# A helical minibinder against ribosomal protein bS16

The target is bS16, a protein of the small ribosomal subunit of Clostridioides difficile.

Target sequence: MAVKIRLKRMGANKKPFYRIVVADSRAPRDGKFIEEIGYYNPISEPKQVRINDEKAIKWLATGAQPTEVVKKLLVKNGVIEKFEASKQAK

Starting binder: SEAERLMREAKELVARVRRMVESGKIDKRRAFRLLVDIVLTYIQVLRLSDKYRDELKNIYREALELAKRIGYAEDFELMFEAELEALKEAAQ

Backbone model:
């Protein structure tokens, strides 16, 4: 079972907006996802990135694989640091 | 062809942003919005044709240079990578 954390493109062609979703890597790309954990709006003022830390950390602990873009978002928003700290406290 | 029109549009957008940056009195947020338009146009060309890959690489390099000059390099790169991920997700 391969689970990925990836962006799902929303919005009109000229209005980029992304949901951050957990999905089975073999699921159809326009199909169901398992859970939404946040969003990224690159053109809002100010730029908006929202991530549910608890949900993100739980999926990371199961071995879910973020795409390169999602990984950058998780790093920049402190989620990876929190995840690594949670592993060391155990 | 539509790909040729979009390539001309992308080049015109680059030229417009360059003029804004070189003017010395720029609205950085407006310039960034045009850089976003360049990315979106880039993606549209990729959906239509492989023919323009080398020209598109040049357009990206110029756009990134301009993004660096206005302090939006990281935002520009991240948004471009997000659009590329979305394009690959849609591909067959």
């Amino acid at each position: 079972m391969a689970v990925k954390i990836r962006l799902k493109r929303m919005g009109a062609n000229k209005k980029p907006f992304y949901r951050i979703v957990v999905a089975d890597s073999r699921a159809p790309r326009d199909g169901k996802f398992i859970e939404e954990i946040g969003y990224y709006n690159p053109i809002s003022e100010p730029k908006q990135v929202r991530i549910n830390d608890e949900k993100a950390i739980k999926w990371l602990a199961t071995g879910a694989q973020p795409t390169e873009v999602v990984k950058k978002l998780l790093v920049k928003n402190g989620v990876i640091e929190k995840f690594e700290a949670s592993k060391q406290a155990k | 062809s539509e790909a040729e029109r979009l390539m001309r549009e992308a080049k015109e957008l680059v030229a417009r942003v360059r003029r804004m940056v070189e003017s010395g009195k720029i609205d950085k947020r407006r310039a960034f919005r045009l850089l976003v338009d360049i990315v979106l146009t880039y993606i549209q060309v990729l959906r239509l044709s492989d023919k323009y890959r080398d020209e598109l690489k040049n357009i990206y390099r110029e756009a990134l240079e301009l993004a660096k000059r206005i302090g939006y390099a990281e935002d520009f790169e991240l948004m471009f990578e997000a659009e590329l991920e979305a394009l690959k997700e849609a591909a067959q």

All structures and changes in binding described here come from computation, and none is an experimental observation.

The 92-residue minibinder meets the target through helices 2 and 4. Helix 2 lies against the target's loops at K14 and I43 to E45. Helix 4 sets L78, M79 and A82 against a patch that includes the target's P16, Y18, Y40 and P42, while its acidic side chains pair with the target's R9, K47, K72 and K76.

Each design alters the parent, the best binder so far, which is initially the starting sequence. Replacements always refer to the binder.

## A10I and R29K

A10, in helix 1, has no lasting contact with the target. R29, in helix 2, forms a salt bridge with the target's E45 and a hydrogen bond to the backbone of S44. A10I with R29K leaves an equally good binder in the prediction, and the parent stays. Lysine keeps the salt bridge without the hydrogen bond, which suggests that bond is dispensable. I10 remains out of contact.

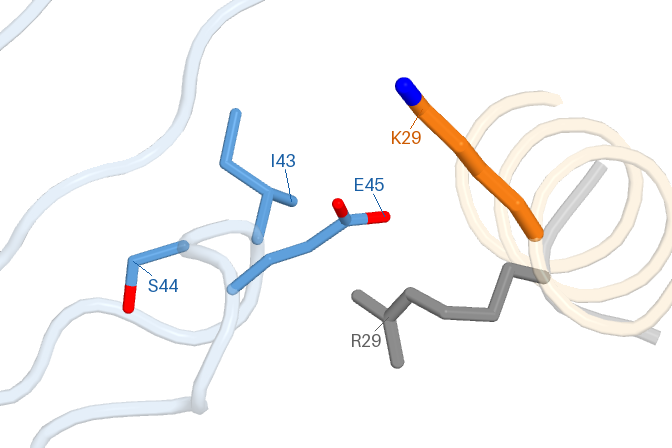
R29K beside the target's I43, S44 and E45, with the old side chain gray, the new one orange and target residues blue. Dashes in these pictures mark polar contacts in a single prediction; the discussion ignores those that don't recur across predictions.

## E74I and L78F

E74 pairs with the target's K76, and L78 rests against its Y40 and K72. With E74I and L78F, the binder is expected to bind less tightly, so neither is kept. The phenylalanine reaches the target's L7, Y18, Y40, V69 and L73, and I74 meets I43. However, the binder shifts and loses its salt bridges to the target's K76 and E45, which may outweigh the added packing.

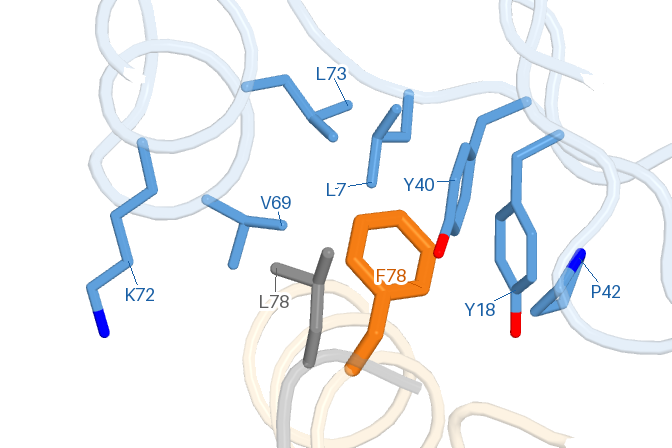
L78F among the target's L7, Y18, Y40, V69 and L73.

## D75W and A90D

D75 forms a salt bridge with the target's K47, and A90 makes a backbone hydrogen bond with the target's R29. When the binder is modified through D75W and A90D, its predicted affinity holds steady, and the parent remains. Tryptophan spreads over the target's Y40, K47, V49 and K76, while D90 pairs with the target's R29. These gains plausibly offset the lost charge pair.

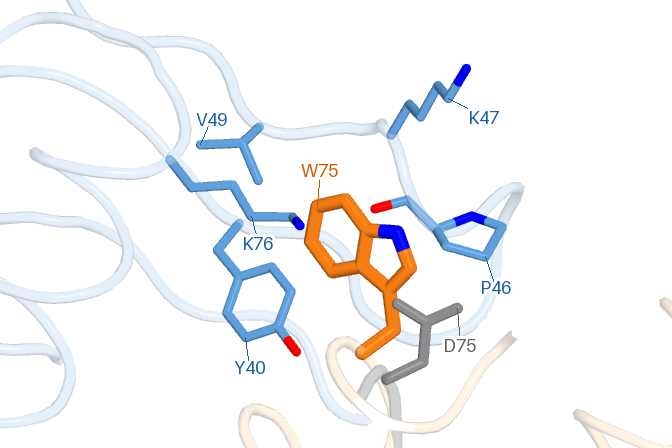
D75W with the target's Y40, K47, V49 and K76.

## M79E and E85V

M79 lies against the target's P16 and P42. E85 touches the target's L7 and T67, hydrogen-bonding to T67 and the L7 backbone. Together, M79E and E85V greatly weaken the modelled interaction and are discarded. The binder can no longer be placed reliably. A charge facing two prolines and a valine unable to make side-chain hydrogen bonds are both possible causes.

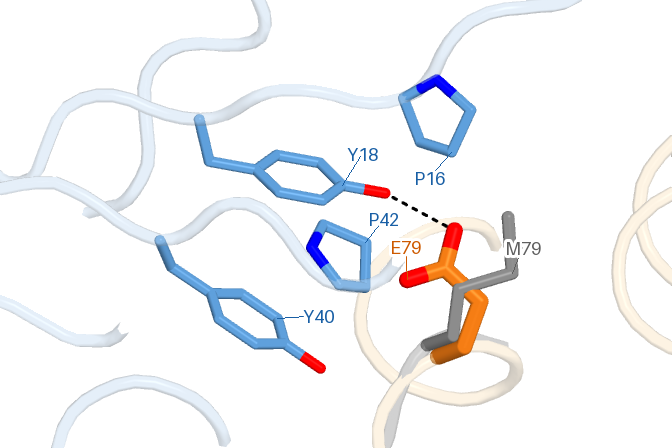
M79E and the target's P16, Y18, Y40 and P42.

## V36I and E85I

V36 contacts the target's I43, and E85 hydrogen-bonds to its L7 and T67. V36I and E85I leave a weaker binder by prediction, and are dropped. I36 keeps the valine's contact, whereas I85 touches the target's V69 and makes neither hydrogen bond. The lost polar contacts are the likelier cause.

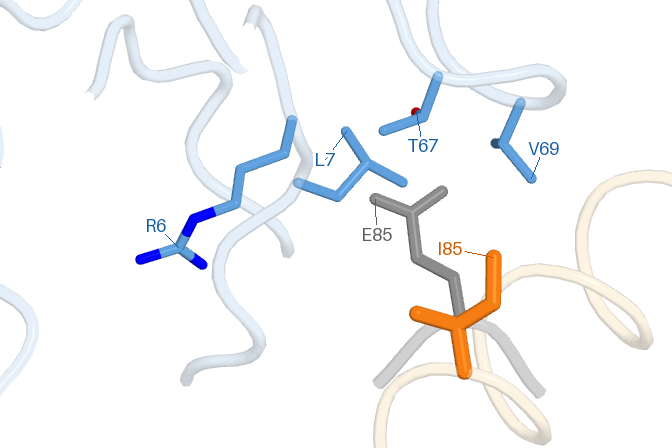
E85I near the target's L7, T67 and V69.

## F32Y and E83R

F32 only grazes the target's P42. E83 forms a salt bridge with the target's R9 and a hydrogen bond with Y18. With F32Y and E83R, the binder is expected to bind far less tightly, and the parent stands. Y32 finds the target's K47, but R83 brings a positive charge close to R9. Exchanging attraction for repulsion probably accounts for much of the loss.

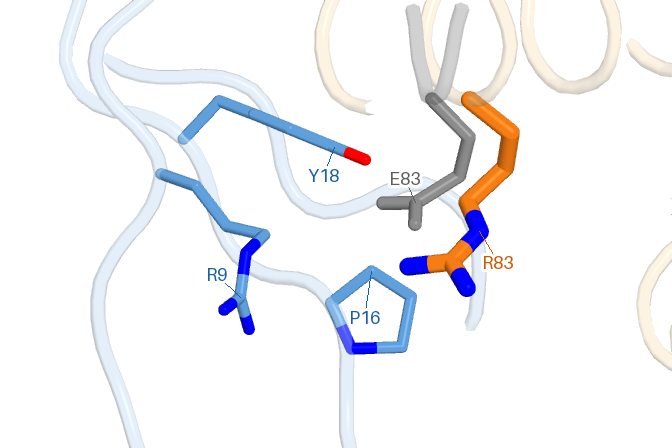
E83R beside the target's R9, P16 and Y18.

## E85A and A91V

E85 holds the target's L7 and T67, while A91 just brushes the target's R29. Once E85A and A91V are introduced, computed affinity falls, and both are set aside. Neither new side chain keeps a stable contact. Since A91 had little to lose, the result again points toward the glutamate's hydrogen bonds.

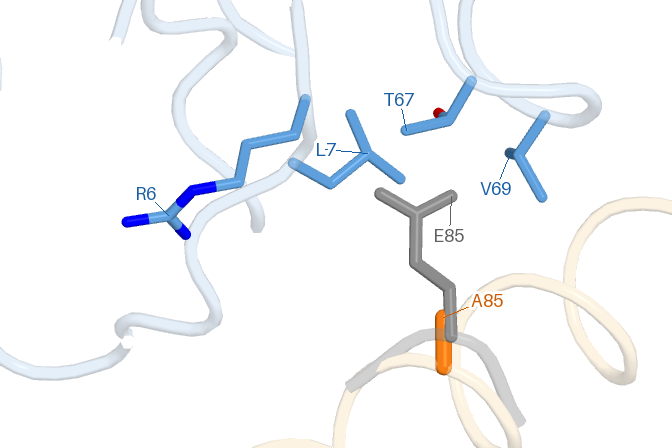
E85A near the target's R6, L7, T67 and V69.

## E74S and L78F

E74 pairs with the target's K76, and L78 contacts its Y40 and K72. E74S and L78F weaken the predicted interaction and are not retained. Serine scarcely reaches K76, and the ring lies against the target's Y40, V69 and L73. Both designs with F78 also remove E74, so the cost of the ring cannot be separated from that of the missing salt bridge.

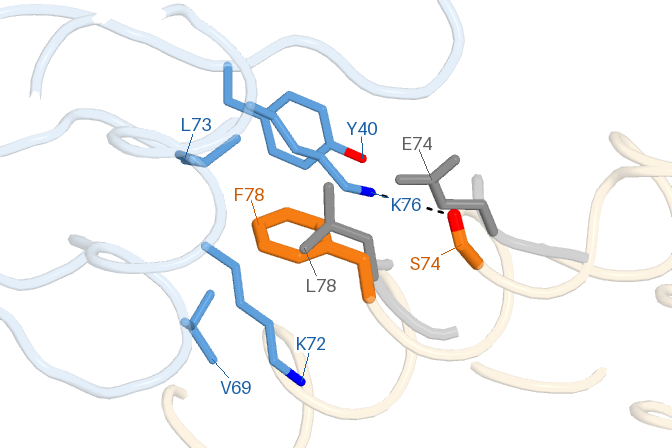
L78F and E74S with the target's Y40, V69, K72, L73 and K76.

## R29M and D75L

The binder's R29 and D75 form salt bridges with the target's E45 and K47, respectively. R29M and D75L leave a much weaker binder in the model, and the parent is unchanged. No dependable binding position emerges. Earlier designs tolerate lysine at 29 and tryptophan at 75, but these aliphatic side chains may remove both charge pairs without supplying enough in exchange.

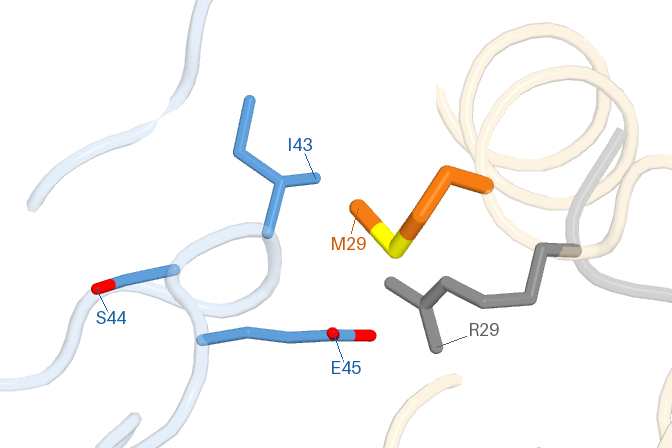
R29M and the target's I43, S44 and E45.

## E83D and A90R

E83 engages the target's R9 and Y18, and the backbone of A90 bonds to the target's R29. With E83D and A90R, much looser binding is expected, and the pair is rejected. The shorter aspartate keeps the R9 salt bridge but misses Y18, and E85 loses its hold on the target's L7. R90 makes only slight contact with the target's R29, a like charge. Either replacement could be responsible.

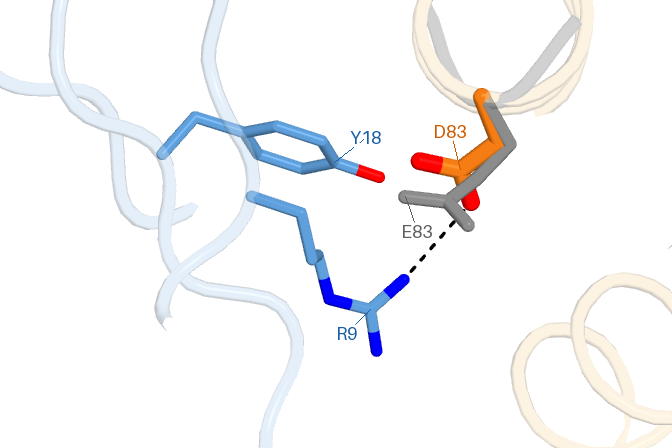
E83D with the target's R9 and Y18, the old binder superimposed on the new pose.

## E74V and E83A

E74 and E83 pair with the target's K76 and R9, and E83 also bonds to Y18. With the binder altered through E74V and E83A, its predicted affinity falls, so the parent stays. V74 has no persistent partner, A83 hardly meets Y18, and D75 loses its salt bridge to the target's K47. New nonpolar contacts elsewhere apparently cannot repay these losses on such a basic surface.

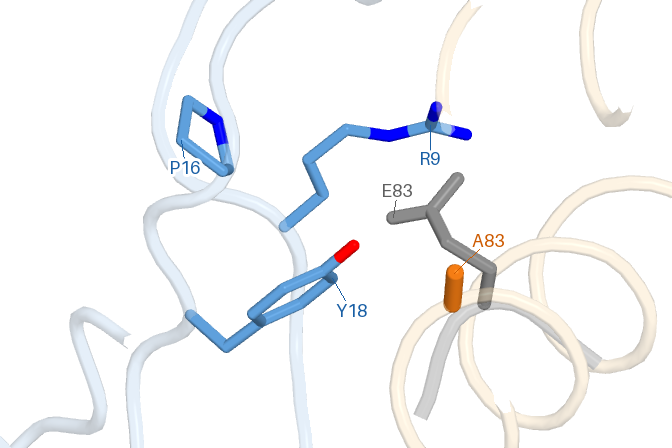
E83A near the target's R9, P16 and Y18.

## R29K and A90E

The binder's R29 contacts the target's S44 and E45, while A90 bonds through its backbone to the target's R29. R29K and A90E leave the modelled interaction essentially alone and are not adopted. E90 preserves the backbone bond. K29 now rests against E45 without a salt bridge, suggesting that this charge pair is not essential.

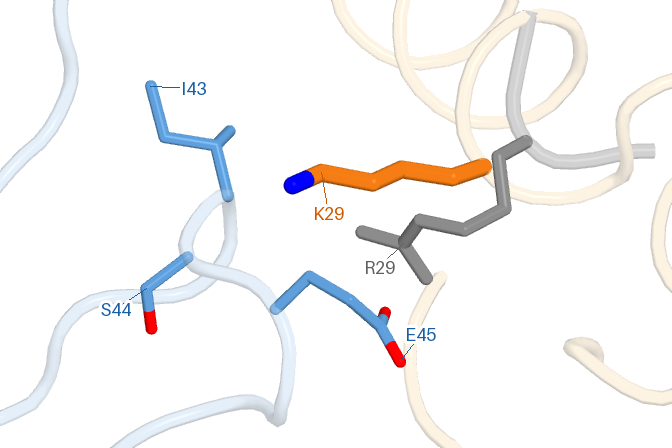
R29K beside the target's I43, S44 and E45.

## A82F and E89Y

A82 sits against the target's Y18. E89 touches the target's R29 and makes a backbone hydrogen bond with it. A82F and E89Y leave a far weaker predicted binder and are abandoned. The model finds no convincing placement. A ring may not fit where alanine already meets the target, although the tyrosine could also contribute.

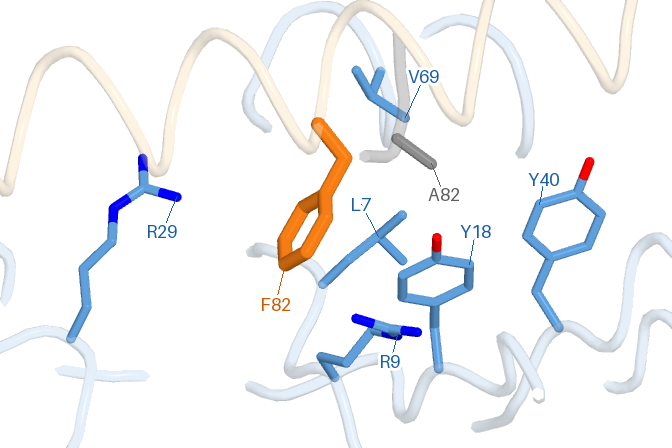
A82F and the target's L7, R9, Y18, Y40 and V69.

## R29Y and A86T

The binder's R29 bonds to the target's S44 and E45, and A86 touches the target's R9. With R29Y and A86T, the binder is expected to bind more tightly, and this design becomes the parent. Y29 lies against the target's I43 and E45 and hydrogen-bonds to the I43 backbone. T86 reaches L7 and Y18 as well as R9, and the binder's E83 sits more closely against Y18. Fuller packing at either site could explain the gain.

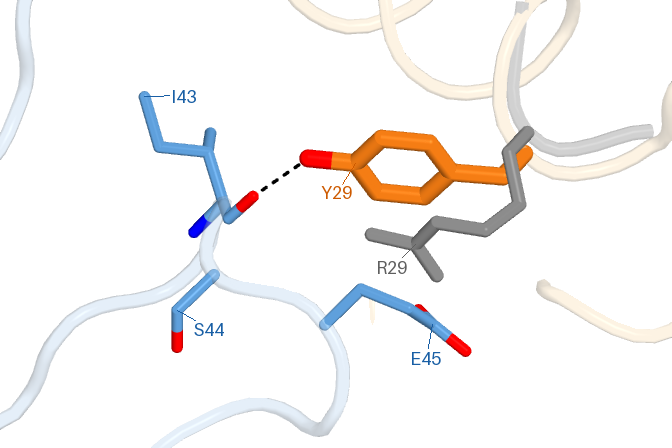
R29Y with the target's I43, S44 and E45.

## L78Y and A82M

L78 contacts the target's Y40 and K72, and A82 its Y18. After L78Y and A82M, computed affinity falls sharply, so the parent keeps leucine and alanine. Both new side chains touch more of the target, including Y40 and V69, and Y78 hydrogen-bonds to the V69 backbone. Yet E83 and E85 lose their packing against the target's Y18 and L7. The extra bulk may disturb the seating of helix 4.

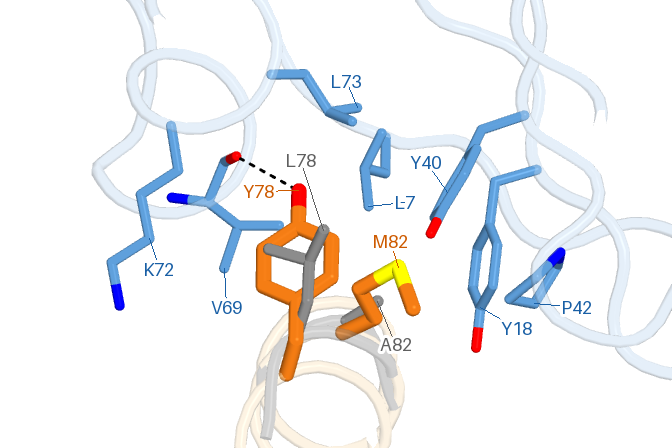
L78Y and A82M among the target's L7, Y18, Y40, P42, V69 and L73.

## L40V and T86V

The binder's L40 touches the target's K14, and T86 contacts its L7, R9 and Y18. L40V and T86V strengthen the predicted interaction, and both join Y29 in a new parent. V40 meets the target's N13 and K14, and the binder's E9 gains a salt bridge to K14. V86 retains R9 and Y18, where a methyl may suit the ring better than a hydroxyl. Neither replacement is tested alone.

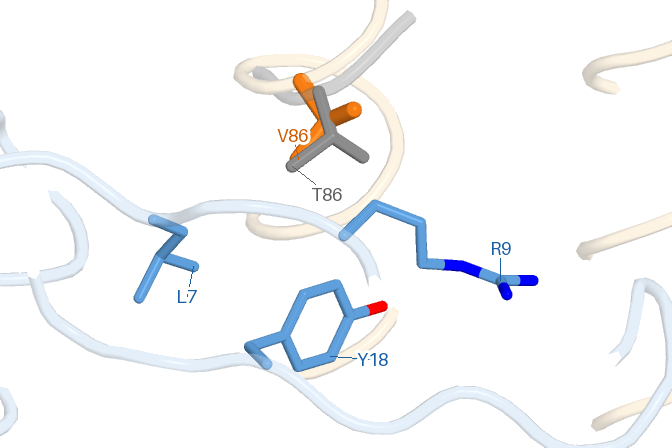
T86V against the target's L7, R9 and Y18.

## I38V and E89R

I38 has no lasting target contact. In this parent, E89 pairs with the target's K4 and lies against R6. I38V and E89R leave a binder predicted to be about as good, and are not carried forward. V38 stays out of contact. R89 approaches the like-charged R6 but forms a salt bridge with the target's D30, which may balance the exchange.

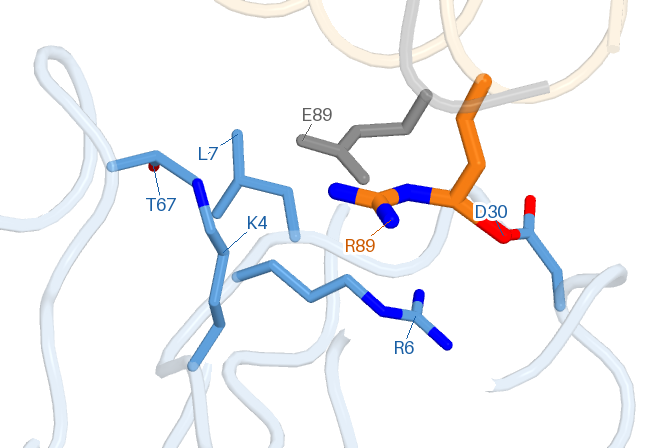
E89R near the target's K4, R6 and D30.

## Y29F and L78A

Y29 touches the target's E45 and hydrogen-bonds to the I43 backbone, while L78 contacts the target's Y40 and K72. With Y29F and L78A, the binder is expected to bind much less tightly, and the parent stands. F29 still lies along the loop but lacks the bonding hydroxyl, and A78 scarcely reaches Y40. Both losses may matter.

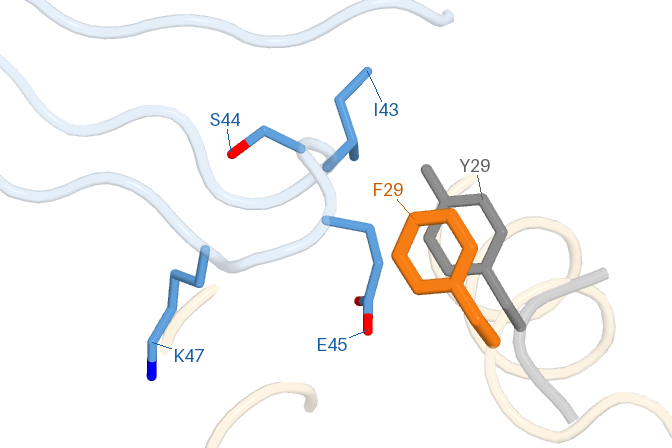
Y29F beside the target's I43, S44, E45 and K47.

## What the target wants from a binder

The best design carries R29Y, L40V and A86V, the last reached by way of threonine. It has a confidently modelled interface and is predicted to bind more tightly than the starting design.

Final binder: SEAERLMREAKELVARVRRMVESGKIDKYRAFRLLVDIVVTYIQVLRLSDKYRDELKNIYREALELAKRIGYAEDFELMFEAELEVLKEAAQ

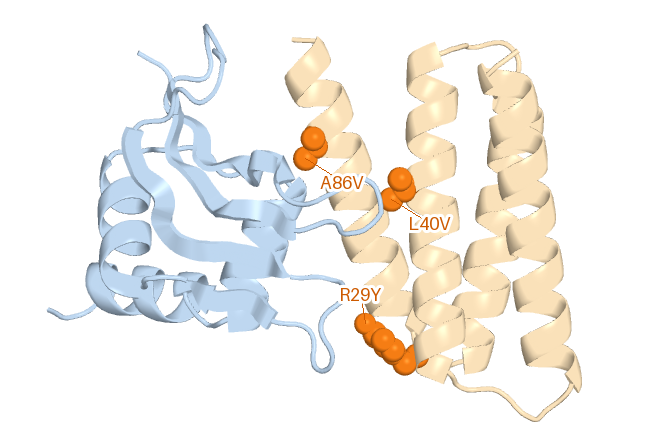
The final complex, with the target pale blue, the binder pale orange and side chains that differ from the start as orange spheres.

Because replacements come in pairs, preferences at single positions remain inferences. The predictions favor a helix 4 with modest nonpolar side chains at its center: leucine at 78, methionine at 79, alanine at 82 and valine at 86, facing the target's Y40, P42, Y18 and R9. Around these they favor glutamate at 83 for the target's R9 and Y18, at 85 for T67, and probably at 74 for K76. The binder's E81 and E9 also pair with target lysines, though neither is varied.

On helix 2, the predictions favor tyrosine at 29, which offers both a ring and a hydrogen bond to the target's I43 loop, and valines at 36 and 40 against the neighboring loops. There is some latitude at the edges, with tryptophan tolerated at 75, arginine at 89 and an acid at 90.

The changes to avoid, by these predictions, are enlarging 78 or 82, trimming 78 to alanine, placing a charge at 79, shortening or reversing the acid at 83, and removing the hydrogen-bonding side chain at 85. Additional contacts appear to be of little use when they displace the polar pairings around the nonpolar center.